The target is a bacterial cupin domain-containing protein, or possibly just one domain of it. The binder is a nanobody (VHH).

Target sequence: MEDIIHASTIRIERIISKGHSSPDIGWYDQDENEWVMIVDGKATLEFEDGSKRELSTGDYINIPAHLKHKVLWTDPNQITIWLAIFYRY

Starting nanobody: EVQLVESGGGVVQPGGSLRLSCAASGSTFIVIFMAWYRQAPGKQRELVALIYGDGVIYSADSVKGRFTISRVNAKDTVYLQMNSLRPEDTALYYCYMPALVGDDFHAYWGQGTLVTVSS

The two are predicted to dock like this:
Amino acid sequence: MEDIIHASTIRIERIISKGHSSPDIGWYDQDENEWVMIVDGKATLEFEDGSKRELSTGDYINIPAHLKHKVLWTDPNQITIWLAIFYRY
Amino acid sequence: EVQLVESGGGVVQPGGSLRLSCAASGSTFIVIFMAWYRQAPGKQRELVALIYGDGVIYSADSVKGRFTISRVNAKDTVYLQMNSLRPEDTALYYCYMPALVGDDFHAYWGQGTLVTVSS
């Protein structure tokens, strides 16, 4: 199965974390849509409404622009590798 | 359309070797990375090894020193050389390739190739 993003601009980041979490104060709030995948590892995202999404190896989520979120937790026992695709229509 | 085709799986005795291949074919694309994942029945999928388009490699600790990922750029083919195989390496092995096709992002999975390590 393929996942497809059709966009006018695309920016790609590979990110490595180990036991990292976002600061208690502040949220990520960005102008770009973000498709993000856990390439390997585990993490939990938290959104401004208090909801949480647990992600493990192979899982992904699309985060619309300006949806405030943070990394609540990454697995302290392993490196977590992310692929992030930032895009605009 | 791009397709990924895996081959090289099979049944092998402990201590044996296998070489998996995954060939990407179809439209022109820019590879972000190519990777091997594996999944045993009742277990979560795990990353075995990956190679980024720029040549940077990551391998899981459980396979370091035994498995080697490599890529032939001219063929858009990734290989997994598996040596010193153990029963716990038994799994369905999947090829994965996130890539750009034109200005668009695509993520491709292969169908999988079965590796069974048993005496």

Numbering is sequential along each chain rather than by an antibody scheme. The site spans the target's acidic N-terminus, the strand following it, and a hydrophobic surface including W35, M37, V39, L83 and I85, with R14 and D40 nearby. All structures here are computed, and each change in binding reflects a model's assessment of the interface, not a measurement.

Each variant is built on the baseline, the best design so far. Residues belong to the nanobody unless marked as the target's.

## Variant 1

Q: In CDR3, D103 grazes target A7 and I10, and A107 pairs backbones with target D3. What does D103H/A107Q do?

A: Predicted affinity increases, making this the baseline. H103 hydrogen-bonds to the backbone of target A7. Q107 pairs with target E2, hydrogen-bonds to D3 and rests on W35. These gains probably outweigh the contacts H106 and Y108 lose with target E2.

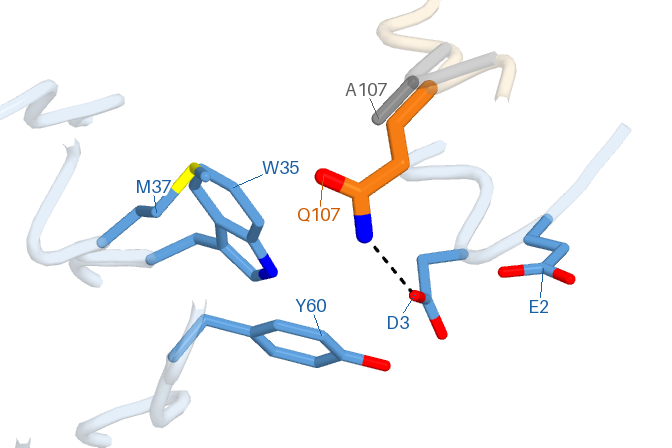
A107Q near target E2, D3 and W35, with the old side chain gray, the new one orange and target residues blue. Each close-up shows one of several predicted models, with close polar atoms joined by dashes; some don't hold up in repeat predictions, and the text doesn't count them.

## Variant 2

Q: F33 touches target V39 and L83, Y52 and (faintly) V56 meet target R14, and F105 lies against target I5, W35, L83 and I85. How does F33E/Y52W/V56R/F105I fare?

A: The calculation strongly disfavors it and finds no reliable complex. A charge on hydrophobic surface and the loss of two aromatic rings are plausible causes.

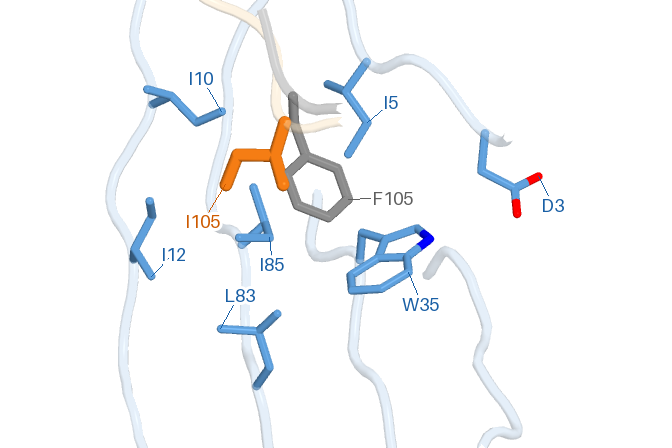
F105I near target I5, W35, L83 and I85.

## Variant 3

Q: D54 forms a salt bridge with target R14, Y58 meets target D40 and I81, H103 bonds to target A7, and H106 touches target M1 and I4. What about D54T/Y58T/H103D/H106G?

A: It is predicted to bind far more weakly, with no dependable placement. Trimming several contacting side chains at once may leave too little grip.

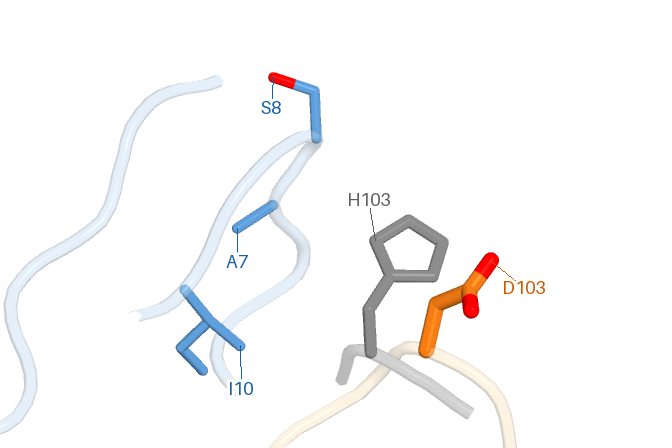
H103D near target A7, S8 and I10.

## Variant 4

Q: Y58 hydrogen-bonds to target D40 and H103 to target A7, while A99 and G102 have no steady partners. What follows from Y58R/A99P/G102D/H103D?

A: Predicted affinity falls sharply, and the binding geometry becomes uncertain. Lost contacts or a restricted CDR3 backbone could each be responsible.

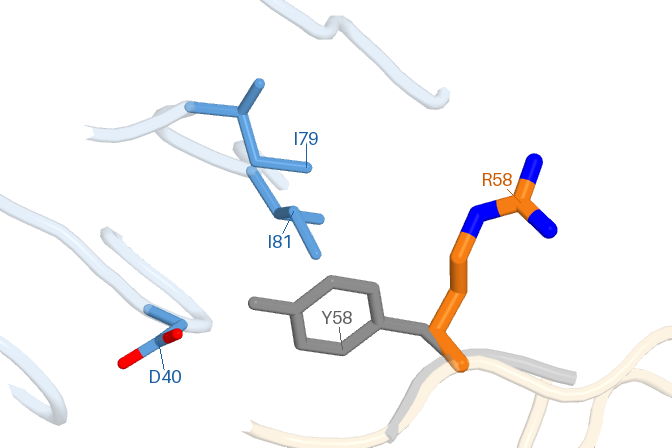
Y58R near target D40, I79 and I81.

## Variant 5

Q: I32 in CDR1 rests on target I12, and Y58 in CDR2 on target D40 and I81. How does I32M/Y58S compare?

A: The pair is predicted to be highly deleterious, leaving no convincing complex. Serine probably cannot span both of tyrosine's partners, though the flexible methionine may also matter.

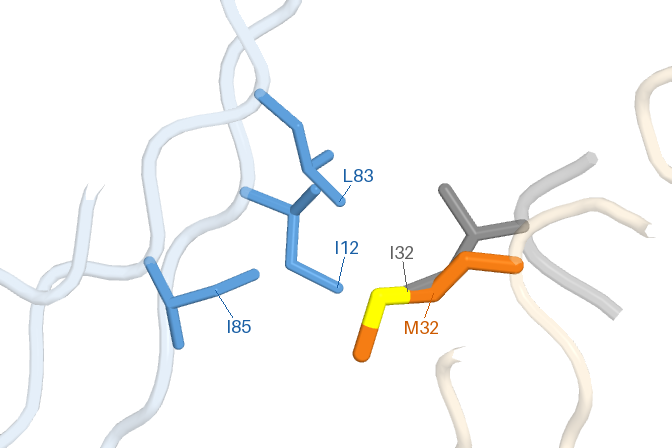
I32M near target I12, L83 and I85.

## Variant 6

Q: Along CDR3, P98 touches target L83, H103 target A7, H106 target M1 and I4, and Q107 target E2, D3 and W35. What does P98F/H103D/H106L/Q107K bring?

A: The modelled interaction gets much weaker, and no trustworthy arrangement emerges. Both earlier gains are replaced, and phenylalanine may crowd position 98.

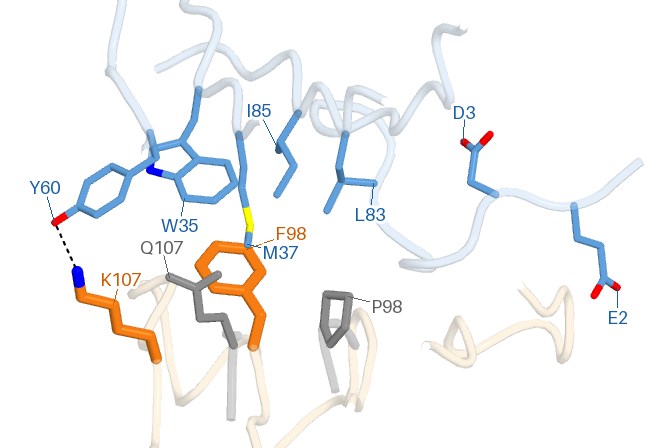
Q107K and P98F near target D3, W35 and L83.

## Variant 7

Q: I32 meets target I12, F33 target V39 and L83, and both H106 and Y108 target M1. What happens with I32W/F33Y/H106Y/Y108D?

A: It is heavily disfavored by the calculation, which cannot place it with confidence. Extra CDR1 bulk may fit poorly, or aspartate may be repelled by the target's acidic N-terminus.

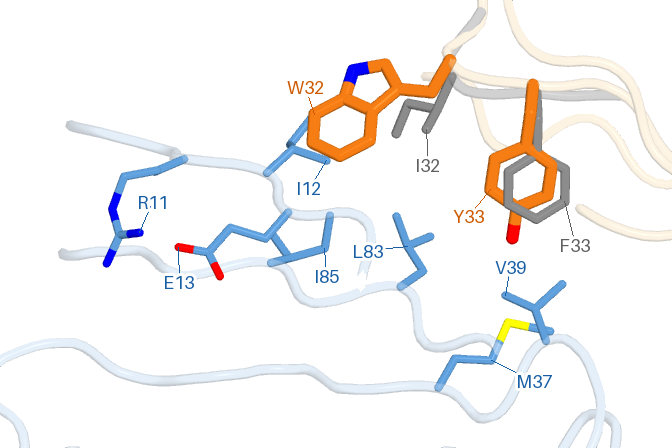
I32W and F33Y near target I12, V39 and L83.

## Variant 8

Q: Y52 leans on target R14, and D104 hydrogen-bonds to target H6. What does Y52W/D104E do?

A: This variant is predicted to bind much more tightly and becomes the baseline. W52 stays on target R14, perhaps offering the arginine a broader aromatic face. The longer E104 keeps its bond and also reaches target I4, while I32 gains target L83. Either replacement could drive the improvement.

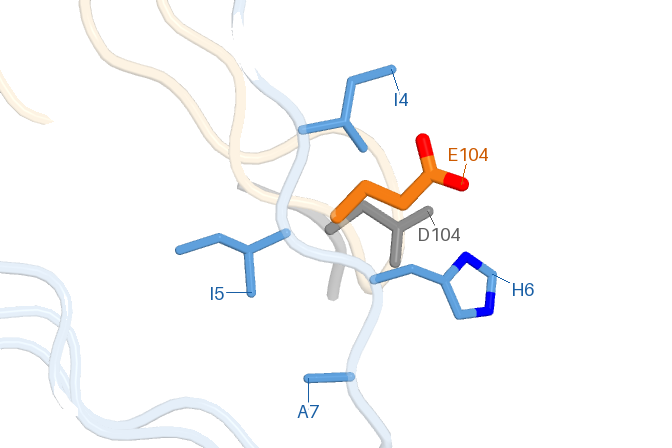
D104E near target I4 and H6.

## Variant 9

Q: W52 covers target R14, while F105 pairs backbones with target I5 and touches target W35 and I85. How does W52E/F105P fare?

A: Predicted affinity drops steeply, with no credible pose. Proline lacks a backbone NH and may disrupt strand pairing, and both positions lose their aromatic surface.

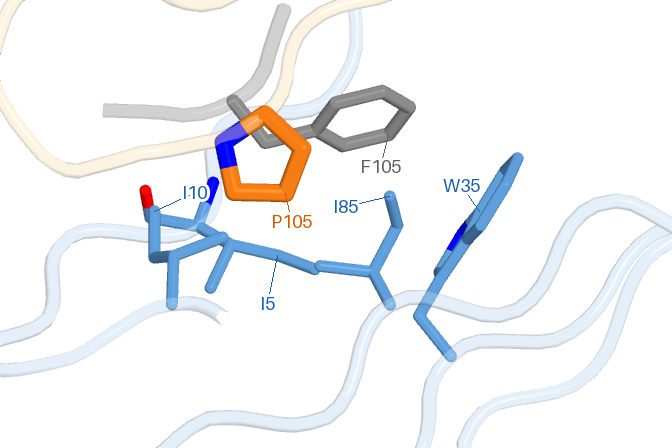
F105P near target I5, W35 and I85.

## Variant 10

Q: Y96 rests on target M37, and F105 sits among target I5, W35 and I85. What about Y96M/F105Y?

A: The modelled interaction gets far weaker. M96 only brushes target M37, and Q107 loses its bond to target D3. Y105 keeps the old contacts and adds target L83, but its hydroxyl may be costly in such nonpolar surroundings.

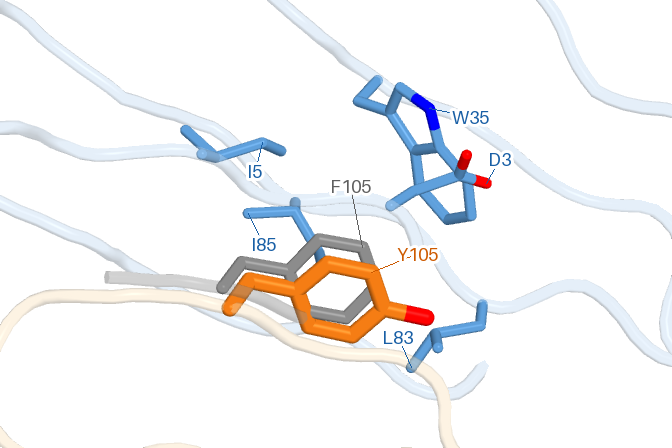
F105Y near target I5, W35, L83 and I85.

## Variant 11

Q: D54 pairs with target R14, and E104 contacts target I4 and H6. What follows from D54E/E104P?

A: The calculation disfavors it by a wide margin and leaves the docking unresolved. Proline cannot supply glutamate's hydrogen bond and may distort the neighboring strand pairing. A longer acid at 54 could also be misplaced.

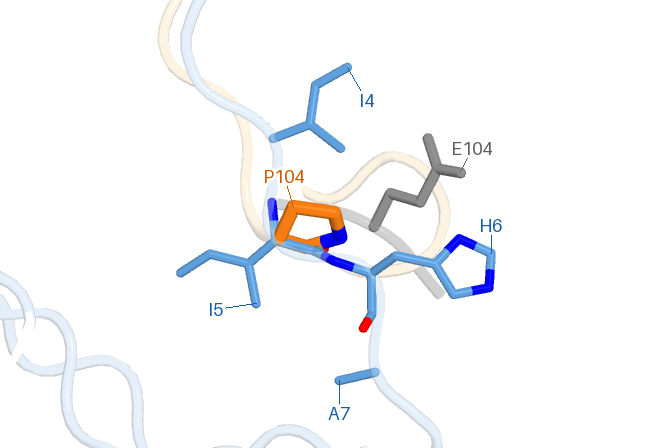
E104P near target I4, I5 and H6.

## Variant 12

Q: L50 skims target V39, Y58 meets target D40, I79 and I81, E104 bonds to target H6, and F105 pairs with target I5. How does L50M/Y58M/E104M/F105H compare?

A: It is predicted to bind much more weakly. M50 and M58 find packing partners, but the bond to target D40 goes, M104 disengages, and H105 loses target I5. Added packing apparently cannot make up for a loosened CDR3.

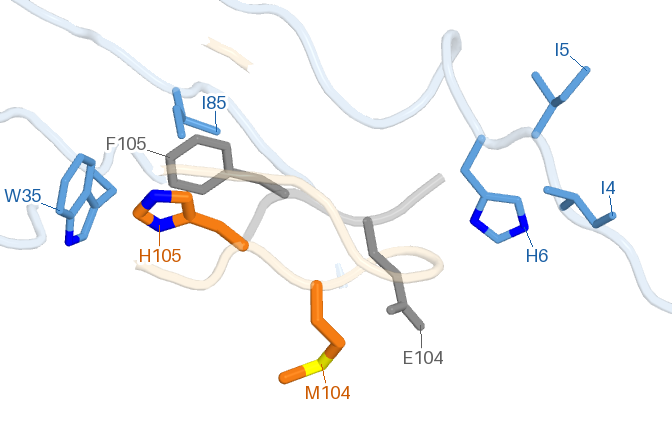
F105H and E104M near target I5, H6 and W35.

## Variant 13

Q: W52 touches target R14, P98 target L83, H103 target A7, and Q107 target D3 and W35. What does W52Y/P98F/H103D/Q107H bring?

A: A large decrease in predicted affinity, without a settled complex. Two replacements restore starting residues, possibly undoing gains, and phenylalanine at 98 is again a suspect.

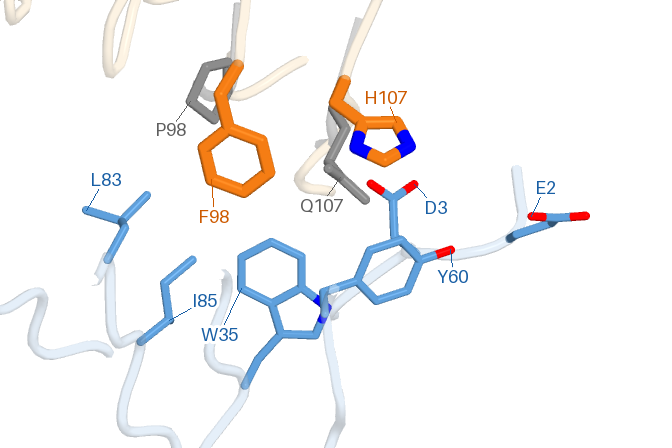
Q107H and P98F near target D3, W35 and L83.

## Variant 14

Q: L50 lies near target V39, Y96 on target M37, F105 along target I5, and Q107 against target D3 and W35. What happens with L50F/Y96V/F105W/Q107R?

A: The set is predicted to be strongly deleterious. The nanobody shifts, with W105 reaching target I10 and Y87 and R107 reaching target G58 and Y60. Pairing with target I5 disappears, suggesting that the larger side chains push CDR3 out of register.

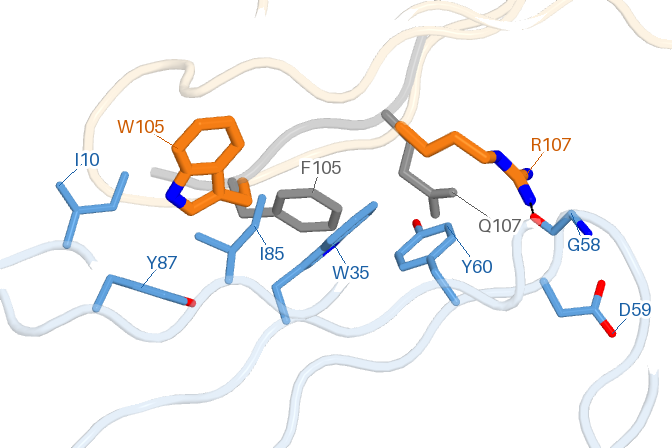
F105W and Q107R near target W35, Y60 and Y87.

## Variant 15

Q: I30 has no steady partner, and P98 touches target L83. What does I30S/P98L do?

A: It is predicted to be about neutral, so the baseline stays. S30 makes no lasting contact, and L98 adds target W35. That gain may be offset as L100 leaves target I12 and Q107 loses its bond to target D3.

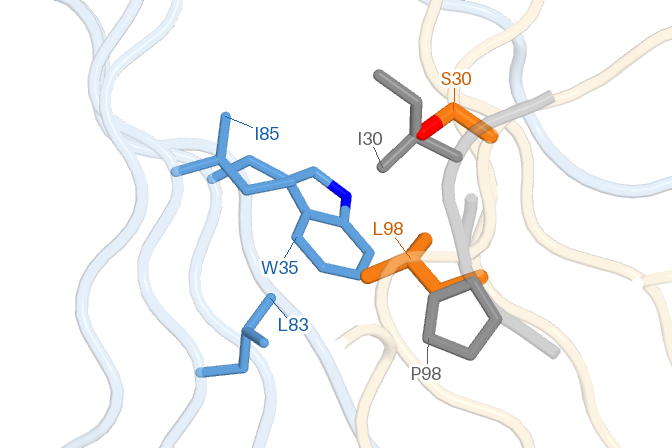
P98L and I30S, with target W35, L83 and I85.

## Variant 16

Q: W52 lies on target R14, and H106 on target I4. How does W52D/H106I fare?

A: Predicted affinity decreases greatly. I106 touches target M1 and I4, and D52 forms a salt bridge with target R14, but D54 loses its own. The second acid seems merely to take over an existing pairing, at the cost of the aromatic ring.

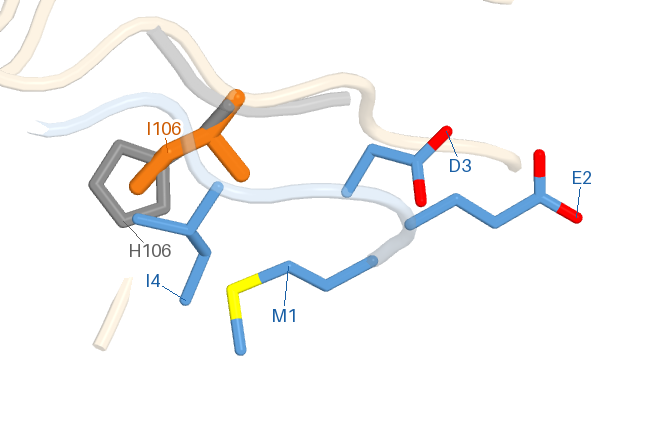
H106I near target M1, E2, D3 and I4.

## Variant 17

Q: I30, I57 and A99 lack steady partners, while P98 touches target L83. What follows from I30S/I57T/P98L/A99P?

A: The modelled interaction gets stronger, and this becomes the baseline. L98 meets target W35, and I32, F33 and H103 gain contacts while L100 and Q107 lose some. Since I30S/P98L alone is neutral, the difference points to I57T, A99P or both. Neither touches the target steadily, so direct contacts do not explain it, though proline may help set the loop's shape.

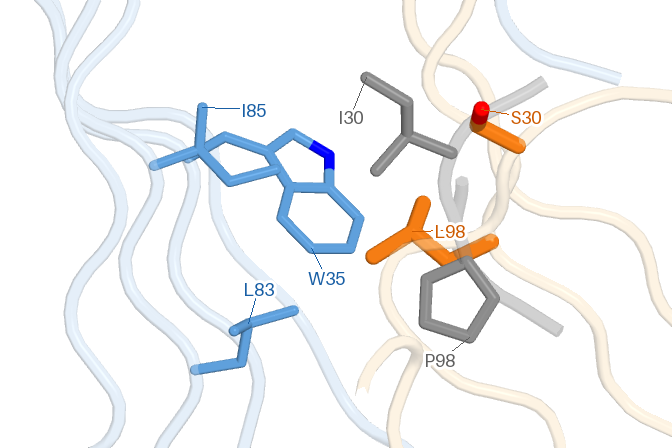
P98L and I30S, with target W35, L83 and I85.

## What the target wants

The best design is variant 17, which carries I30S/Y52W/I57T/P98L/A99P/D103H/D104E/A107Q and is predicted to bind far more tightly than the start.

Final nanobody: EVQLVESGGGVVQPGGSLRLSCAASGSTFSVIFMAWYRQAPGKQRELVALIWGDGVTYSADSVKGRFTISRVNAKDTVYLQMNSLRPEDTALYYCYMLPLVGHEFHQYWGQGTLVTVSS

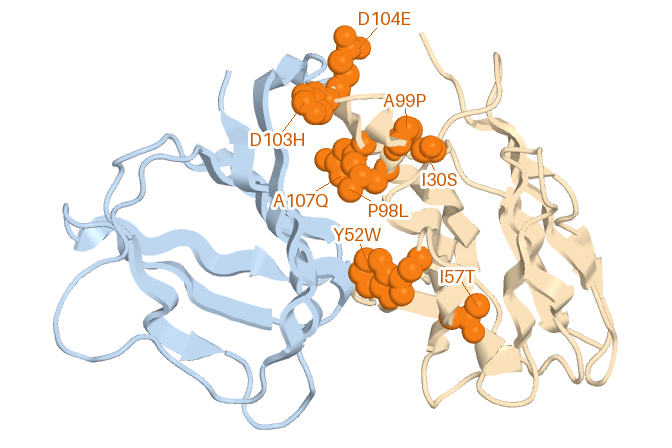
The final complex, with the target pale blue, the nanobody pale orange and side chains that differ from the start as orange spheres.

The predictions favor a CDR3 that runs along the target's N-terminal strand, with H103 and F105 pairing backbones with target A7 and I5. They favor glutamate at 104 for target H6, histidine at 106 beside the target's N-terminus, and glutamine at 107 against target W35. Position 105 appears to need phenylalanine's size and nonpolar ring, since every variant replacing it is disfavored, although always alongside other replacements.

Around that strand, the predictions favor I32, F33, Y96 and L98 covering the target's hydrophobic surface, Y58 on target I81, and one aromatic plus one acid, W52 and D54, at target R14. They argue against proline at 104 or 105, charge or excess bulk on the hydrophobic surface, and extra packing bought by giving up backbone pairing.